# Mutating a minibinder against a GAK system XXXCH domain-containing protein

The target was a GAK system XXXCH domain-containing protein from Desulfonatronovibrio.

Target sequence: MDFKTLKSELEKVYANISQQIDNNSMPEVQSLQEFTRLSRMMPMLAEDEWIGEAEDFAHLATQLLQAAKKNDFKTVVQLADSLDDAQRFCHKTFR

Starting binder sequence: SEEEIRYRKRLEEIKKRLEEHGYEVVLDNDNDLFVFDDEGPIAPVNVSPKGEIKVTGKVMNKEKFKELYPLLVKIVKEVQ

Here is the predicted structure of the unmutated complex.
Amino acid sequence: MDFKTLKSELEKVYANISQQIDNNSMPEVQSLQEFTRLSRMMPMLAEDEWIGEAEDFAHLATQLLQAAKKNDFKTVVQLADSLDDAQRFCHKTFR
Amino acid sequence: SEEEIRYRKRLEEIKKRLEEHGYEVVLDNDNDLFVFDDEGPIAPVNVSPKGEIKVTGKVMNKEKFKELYPLLVKIVKEVQ
Repeated sequence: MDFKTLKSELEKVYANISQQIDNNSMPEVQSLQEFTRLSRMMPMLAEDEWIGEAEDFAHLATQLLQAAKKNDFKTVVQLADSLDDAQRFCHKTFR
Repeated sequence: SEEEIRYRKRLEEIKKRLEEHGYEVVLDNDNDLFVFDDEGPIAPVNVSPKGEIKVTGKVMNKEKFKELYPLLVKIVKEVQ
């Protein structure tokens, strides 16, 4: 899988997750598992200058999944905000 | 094709055997294997239809890749 394909799939899965959070619904664990799986592949396909950001993103994705498994919606919302910030920073810095 | 189906089945078996040894493996649609353990990512690899092993991205942990590689060679020989 190349980076562009991975990014496109991540965006699709995250859009669904983000919509559920915005509607005050806990995202499905299966969707979070897929998001985490894809996020953990990013560092292996990243260029050297942003591998650290990719690893941080994957860590946040893992924490999001764990918070959802604990039914901790407050933490899910906080982690989604952090993921939104990480995504915007990455797009602005590494276009 | 029947050849592509047999090749994909061999990759699924390689994935399974790596998992039996404590690894986590993602087999993608391009037949690449992304290998992790309980501490994190190790490396992405491709095993060709002839059993040749290539690294297809960044090796994230060189020490663990040194442990993984002989096991992967052994498994590929067993699955062929």

All structures and binding outcomes described here were predicted by computation, and none was measured.

Step 1. F34H/V35A changed the binder's second strand, where Phe34 lay against target Met41, Met44 and Leu45, and Val35 only grazed Met44. Predicted binding was weaker than for the starting design, which remained the reference. The variant could not be placed confidently on the target. A smaller, polar histidine probably suited this hydrophobic patch poorly, although the two mutations were not separated.

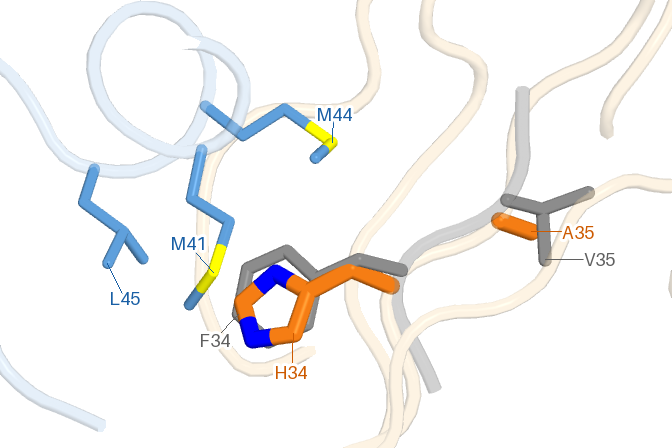
F34H/V35A beside target Met41, Met44 and Leu45, with old side chains in gray, new ones in orange and target residues in blue. Dashes in these pictures mark polar contacts in a single prediction; the text follows the consensus of the predictions, so the two can differ.

Step 2. E24D/D28L altered two acids on the first strand: Glu24 formed a salt bridge with target Arg40, and Asp28 hydrogen-bonded to the backbone of target Met1. The modelled interface was likely worse than the reference's, and no reliable binding arrangement emerged. Aspartate has less reach than glutamate, and leucine's side chain cannot hydrogen-bond, so either mutation could have contributed.

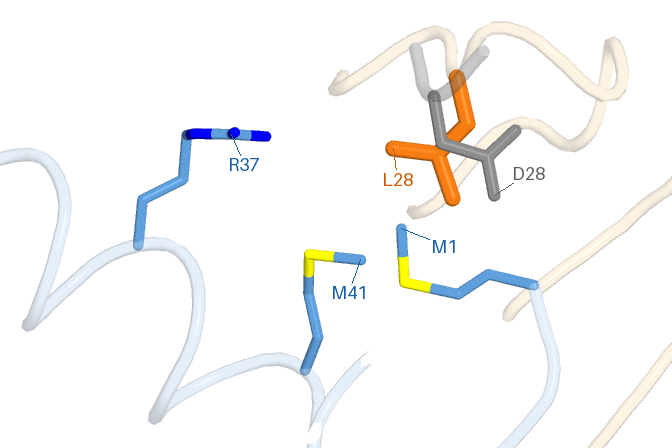
D28L with target Met1, Arg37 and Met41.

Step 3. V26Y enlarged a first-strand valine that rested against target Arg37. The mutation was predicted to make the binder bind better, and this variant became the reference. Tyr26 hydrogen-bonded to Arg37 and packed against both it and target Met41, while binder Asp28 gained packing against target Met1. The likely advantage was that tyrosine combines a broad ring, able to cover more of the target helix, with a hydrogen-bonding hydroxyl.

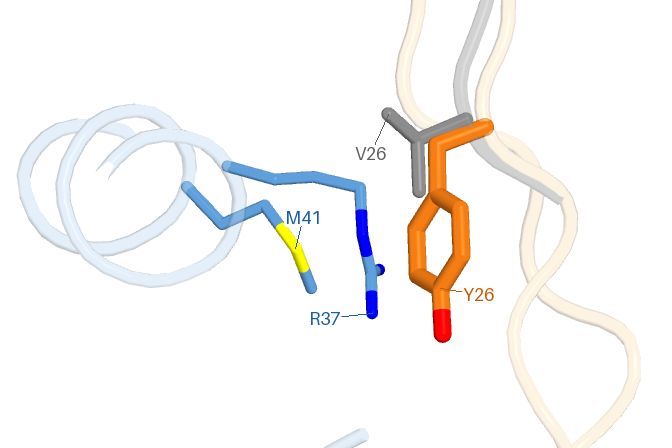
V26Y with target Arg37 and Met41.

Step 4. S1D/Y26V changed the binder's first residue, which had no lasting target contact, and removed the tyrosine lying on target Arg37 and Met41. The prediction was that this binder might well bind less avidly, so the reference stood. Asp1 made no stable contact either, and Val26 touched only Arg37. Losing the hydrogen bond and the Met41 packing was the probable cause, mirroring step 3.

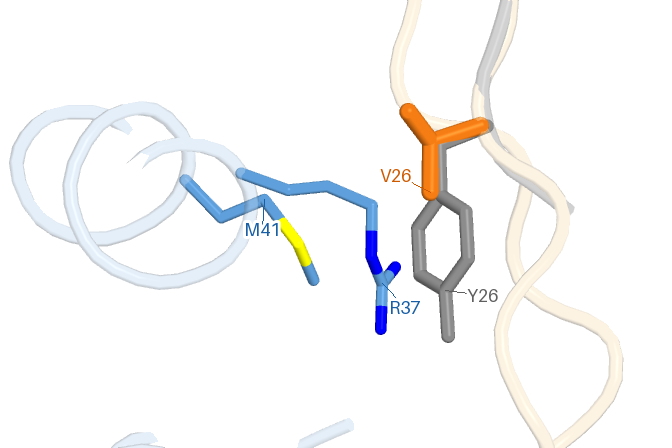
Y26V with target Arg37 and Met41.

Step 5. P44V replaced the binder's third-strand Pro44, which sat against target Met44. Predicted recognition of the target was poorer than in the reference, and the variant's placement was uncertain. Valine is also small and nonpolar, so the proline's ring shape, or its restraint on the backbone, may have mattered more than hydrophobicity alone.

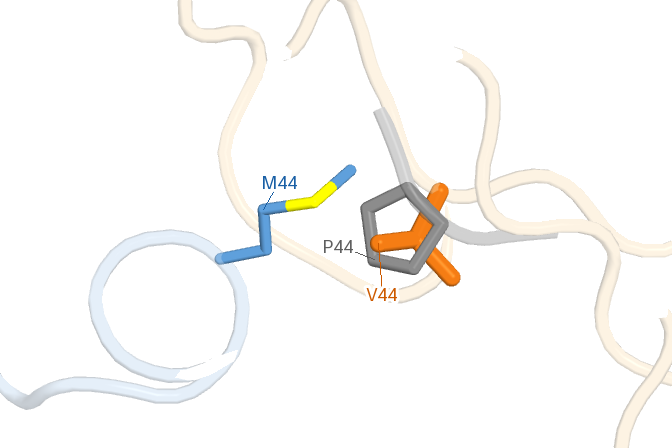
Binder mutation P44V with target Met44.

Step 6. E2L swapped a glutamate in the binder's first helix that had no persistent contact with the target. Set against the reference, the variant was about the same in computed binding, and the mutation was not kept. Leu2 also stayed out of the interface, which probably explained why removing a charge mattered so little.

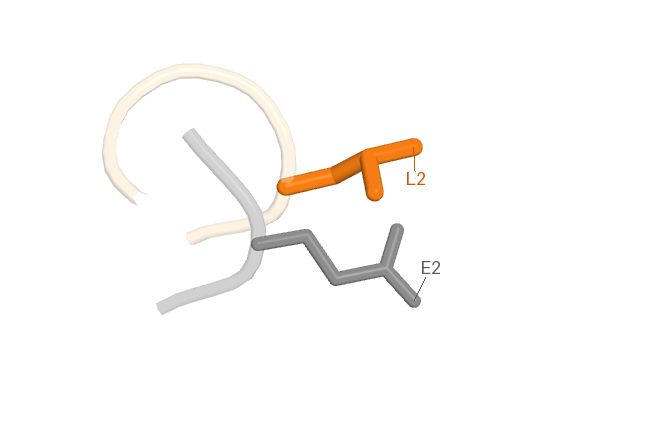
E2L, with no target residue near enough to be drawn.

Step 7. Y26L/D30W/A43E/T56S changed four binder positions. Tyr26 engaged target Arg37 and Met41, the loop residue Asp30 lay against target Met1, and Ala43 and Thr56 brushed target Met44 and Leu45, respectively. Predicted binding after these mutations was far weaker, with no trustworthy model of the complex. Losing the tyrosine or bringing a charge near the hydrophobic Met44 could have hurt, but no single mutation could be blamed.

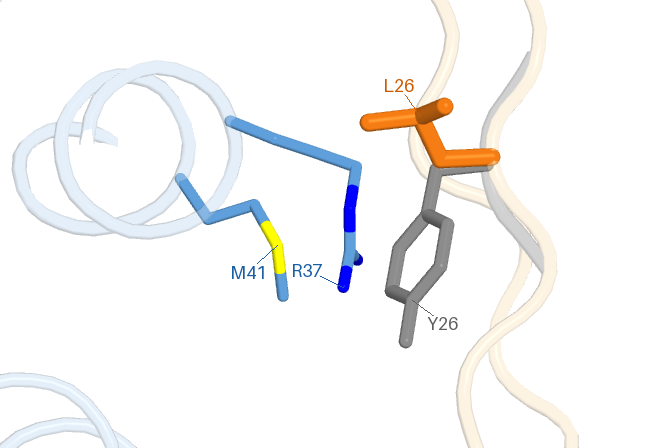
Y26L with target Arg37 and Met41, the variant laid onto the earlier design's pose.

Step 8. E24A removed the binder carboxylate that paired with target Arg40. The computed interface was likely worse than that of the reference. Ala24 made no lasting target contact, and a new hydrogen bond from binder Asp30 to the backbone of target Met1 evidently did not compensate. Because this mutation came alone, it gave good grounds to infer that the salt bridge helped.

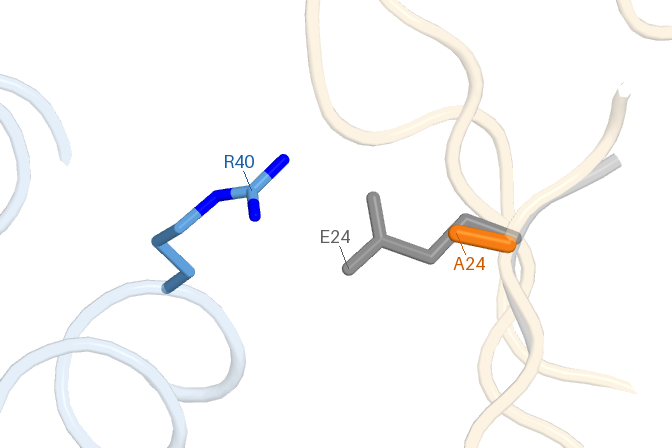
E24A with target Arg40.

Step 9. Y26V/D30Y/I42V/P70K took away the tyrosine on target Arg37 and Met41 and replaced Asp30, next to target Met1. Binder Ile42 only skimmed target Met44, and Pro70, in the binder's second helix, had no regular contact. Together the mutations were predicted to improve binding, and all four entered the reference. Tyr30 packed against target Met1 and Thr5, Val26 kept only Arg37, Val42 remained marginal and Lys70 stayed off the interface. Binder Met60 lost contacts with target Ile51 and Glu55. The wider reach of Tyr30 plausibly outweighed the losses, though its effect was not isolated.

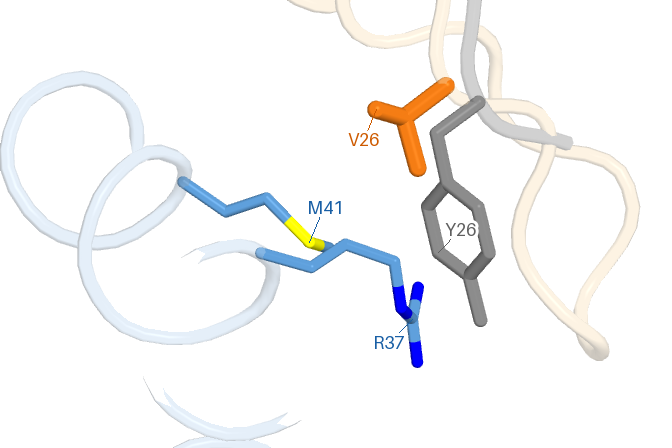
Y26V with target Arg37 and Met41.

Step 10. E24D/D28S/D32E/V42A altered the binder's salt bridge to target Arg40, both aspartates that hydrogen-bonded to the backbone of target Met1, and the peripheral Val42. With these mutations, the binder was expected to bind far less avidly, and it found no dependable position on the target. Two of the swaps preserved charge, but hydrogen bonds and salt bridges depend on distance, so several may have been disturbed at once.

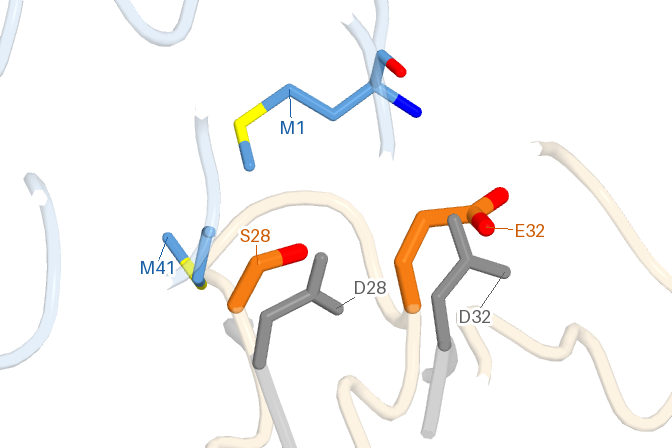
D28S/D32E with target Met1 and Met41.

Step 11. G57F/K58P changed a binder loop in which Gly57 lightly touched target Met44 and Leu45. Lys58 made a backbone-to-backbone hydrogen bond with target Met44, packed against Met44 and Ile51, and formed a salt bridge with target Asp48. Modelled recognition was far poorer than in the reference, and the bound arrangement was unresolved. Proline lacks both a backbone NH and a charge, while phenylalanine needs much more room than glycine, so either could have disrupted the loop.

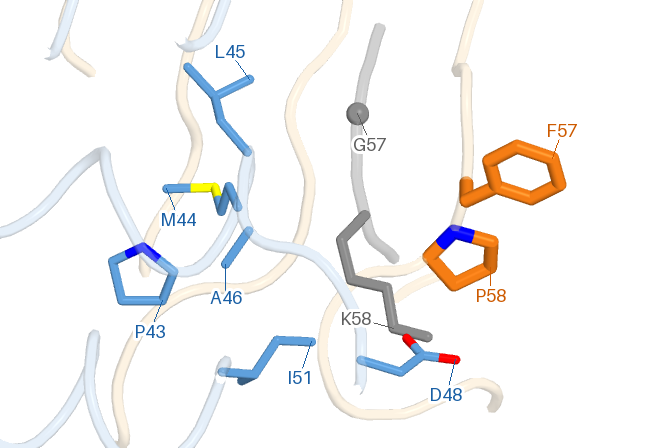
G57F/K58P with target Pro43, Met44, Leu45, Ala46, Asp48 and Ile51, the variant laid onto the earlier design's pose.

Step 12. E24R reversed the charge of the binder glutamate paired with target Arg40. Compared with the reference, its predicted binding was far inferior. Arg24 sat close to Arg40, bringing two positive charges together. Repulsion added to the lost salt bridge would explain why this cost more than alanine had in step 8.

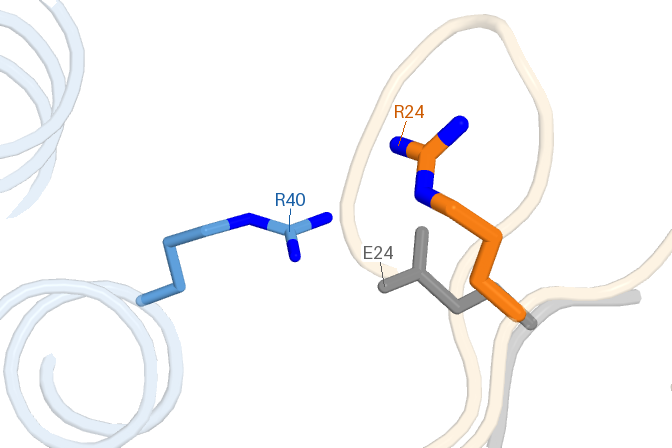
E24R with target Arg40.

Step 13. Y30K/F34L/V35A/V42I removed two binder rings: Tyr30, on target Met1 and Thr5, and Phe34, on target Met41, Met44 and Leu45. Both valines made only glancing contact with Met44. Computed binding was far weaker, and no convincing complex was obtained. Lost aromatic packing was a reasonable explanation, but V35A accompanied the Phe34 mutation, as in step 1, and might itself have weakened the strand.

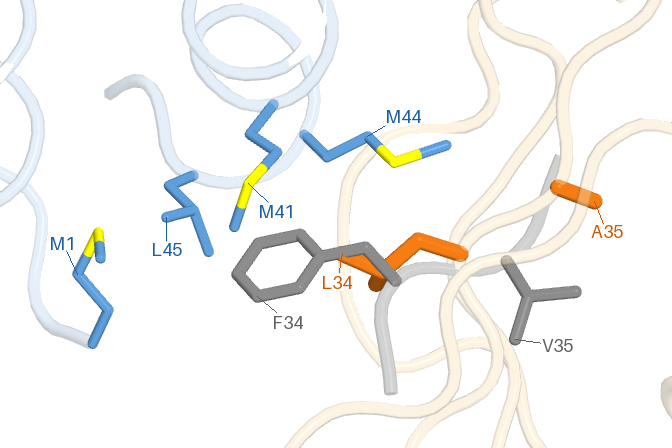
F34L/V35A with target Met1, Met41, Met44 and Leu45.

Step 14. D28W/F34L/P41Y/P44M replaced binder Asp28, hydrogen-bonded to target Met1, together with binder Phe34, Pro41 and Pro44, all of which touched target Met44. The predicted interface was likely far worse than the reference's, and its geometry was too uncertain to assign contacts. Reshaping three side chains around one methionine may have spoiled their fit, although the bulky tryptophan could also have been responsible.

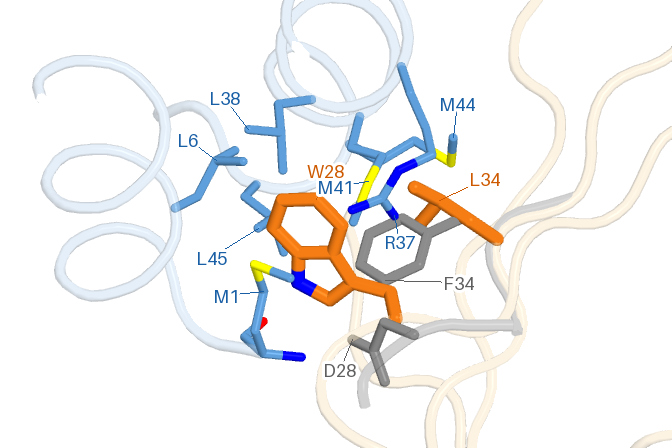
D28W/F34L with target Met1, Leu6, Arg37, Leu38, Met41, Met44 and Leu45, the variant laid onto the earlier design's pose.

Step 15. E24D/Y30Q/V35I/M60L changed binder Glu24, paired with target Arg40; Tyr30, on target Met1 and Thr5; Val35, grazing target Met44; and the loop residue Met60, on target Pro43 and Met44. The mutations were predicted to make the binder bind far worse. Asp24 kept the salt bridge, Ile35 stayed marginal, and Leu60 retained both contacts and added target Ile51. However, Gln30 scarcely reached Met1, and binder Lys58 lost its packing on Ile51. Those losses were plausible causes, although a retained salt bridge did not prove the shorter acid harmless.

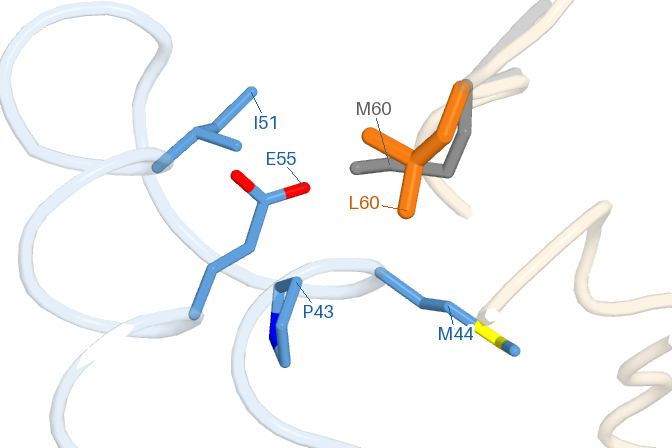
M60L with target Pro43, Met44, Ile51 and Glu55.

Step 16. V26Y/F36W enlarged residues on the binder's first two strands: Val26, which touched target Arg37, and Phe36, which lay on target Arg40 and Met44. With this pair, the binder was expected to bind far more avidly, and it became the reference. Tyr26 regained its hydrogen bond to Arg37 and its packing on target Met41. Trp36 kept the phenylalanine's contacts and also reached Met41. The larger rings probably covered the helix more completely, but since tyrosine had helped alone in step 3, tryptophan's own share remained unknown.

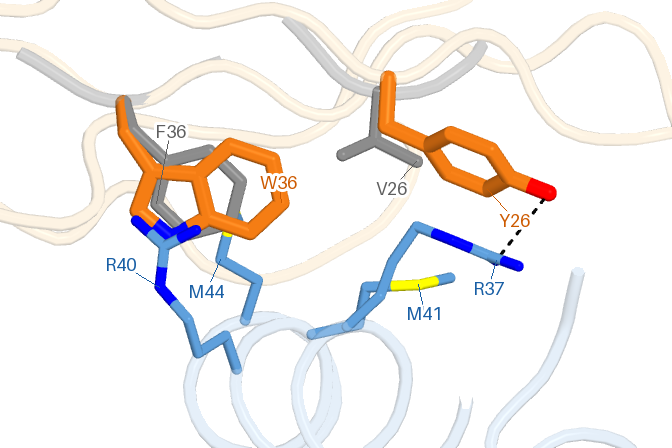
V26Y/F36W with target Arg37, Arg40, Met41 and Met44.

Step 17. E24K/K58V replaced binder Glu24, the partner of target Arg40, and binder Lys58, which engaged target Met44, Asp48 and Ile51. In this variant, predicted recognition was far poorer than in the reference, and the binder could not be positioned reliably. Neither new side chain could preserve the old salt bridge, and Lys24 may have repelled Arg40, as suggested for arginine in step 12.

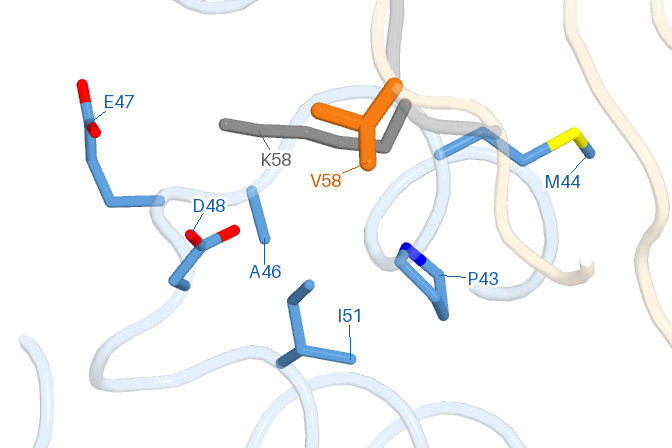
K58V with target Pro43, Met44, Ala46, Glu47, Asp48 and Ile51, the variant laid onto the earlier design's pose.

The best design overall came from step 16 and carried V26Y/D30Y/F36W/I42V/P70K relative to the start. Its predicted binding was far better than the starting design's, and its interface was modelled with confidence.

Final binder sequence: SEEEIRYRKRLEEIKKRLEEHGYEVYLDNYNDLFVWDDEGPVAPVNVSPKGEIKVTGKVMNKEKFKELYKLLVKIVKEVQ

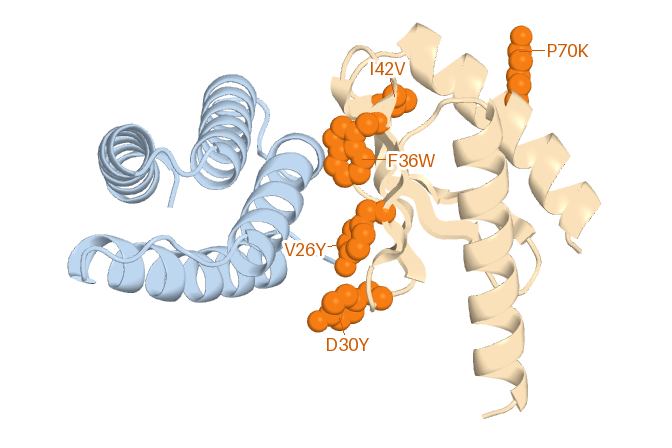
The whole final complex, with the target in pale blue, the binder in pale orange and side chains that differ from the start as orange spheres.

For this target, the predictions favored a binder that covered the helical patch of Met41, Met44 and Leu45 with closely fitting nonpolar side chains. Binder Phe34 and Trp36 supplied aromatic surface, while Pro41, Pro44 and Met60 gathered around target Met44. The preferred design extended this surface with two tyrosines: Tyr26 on target Arg37 and Met41, and Tyr30 on target Met1 and Thr5. Of the added rings, only Tyr26 was tested alone.

The favored polar contacts were binder Glu24 opposite target Arg40, binder Asp28 and Asp32 at the backbone of target Met1, and binder Lys58 engaging target Asp48 and the Met44 backbone. The predictions argued most directly against alanine or, especially, a positive charge at binder position 24, and against valine in place of Pro44. On the less direct evidence of combined mutations, they also disfavored shrinking the interface aromatics, replacing Asp28 or Asp32, and remodelling the Gly57–Lys58 loop.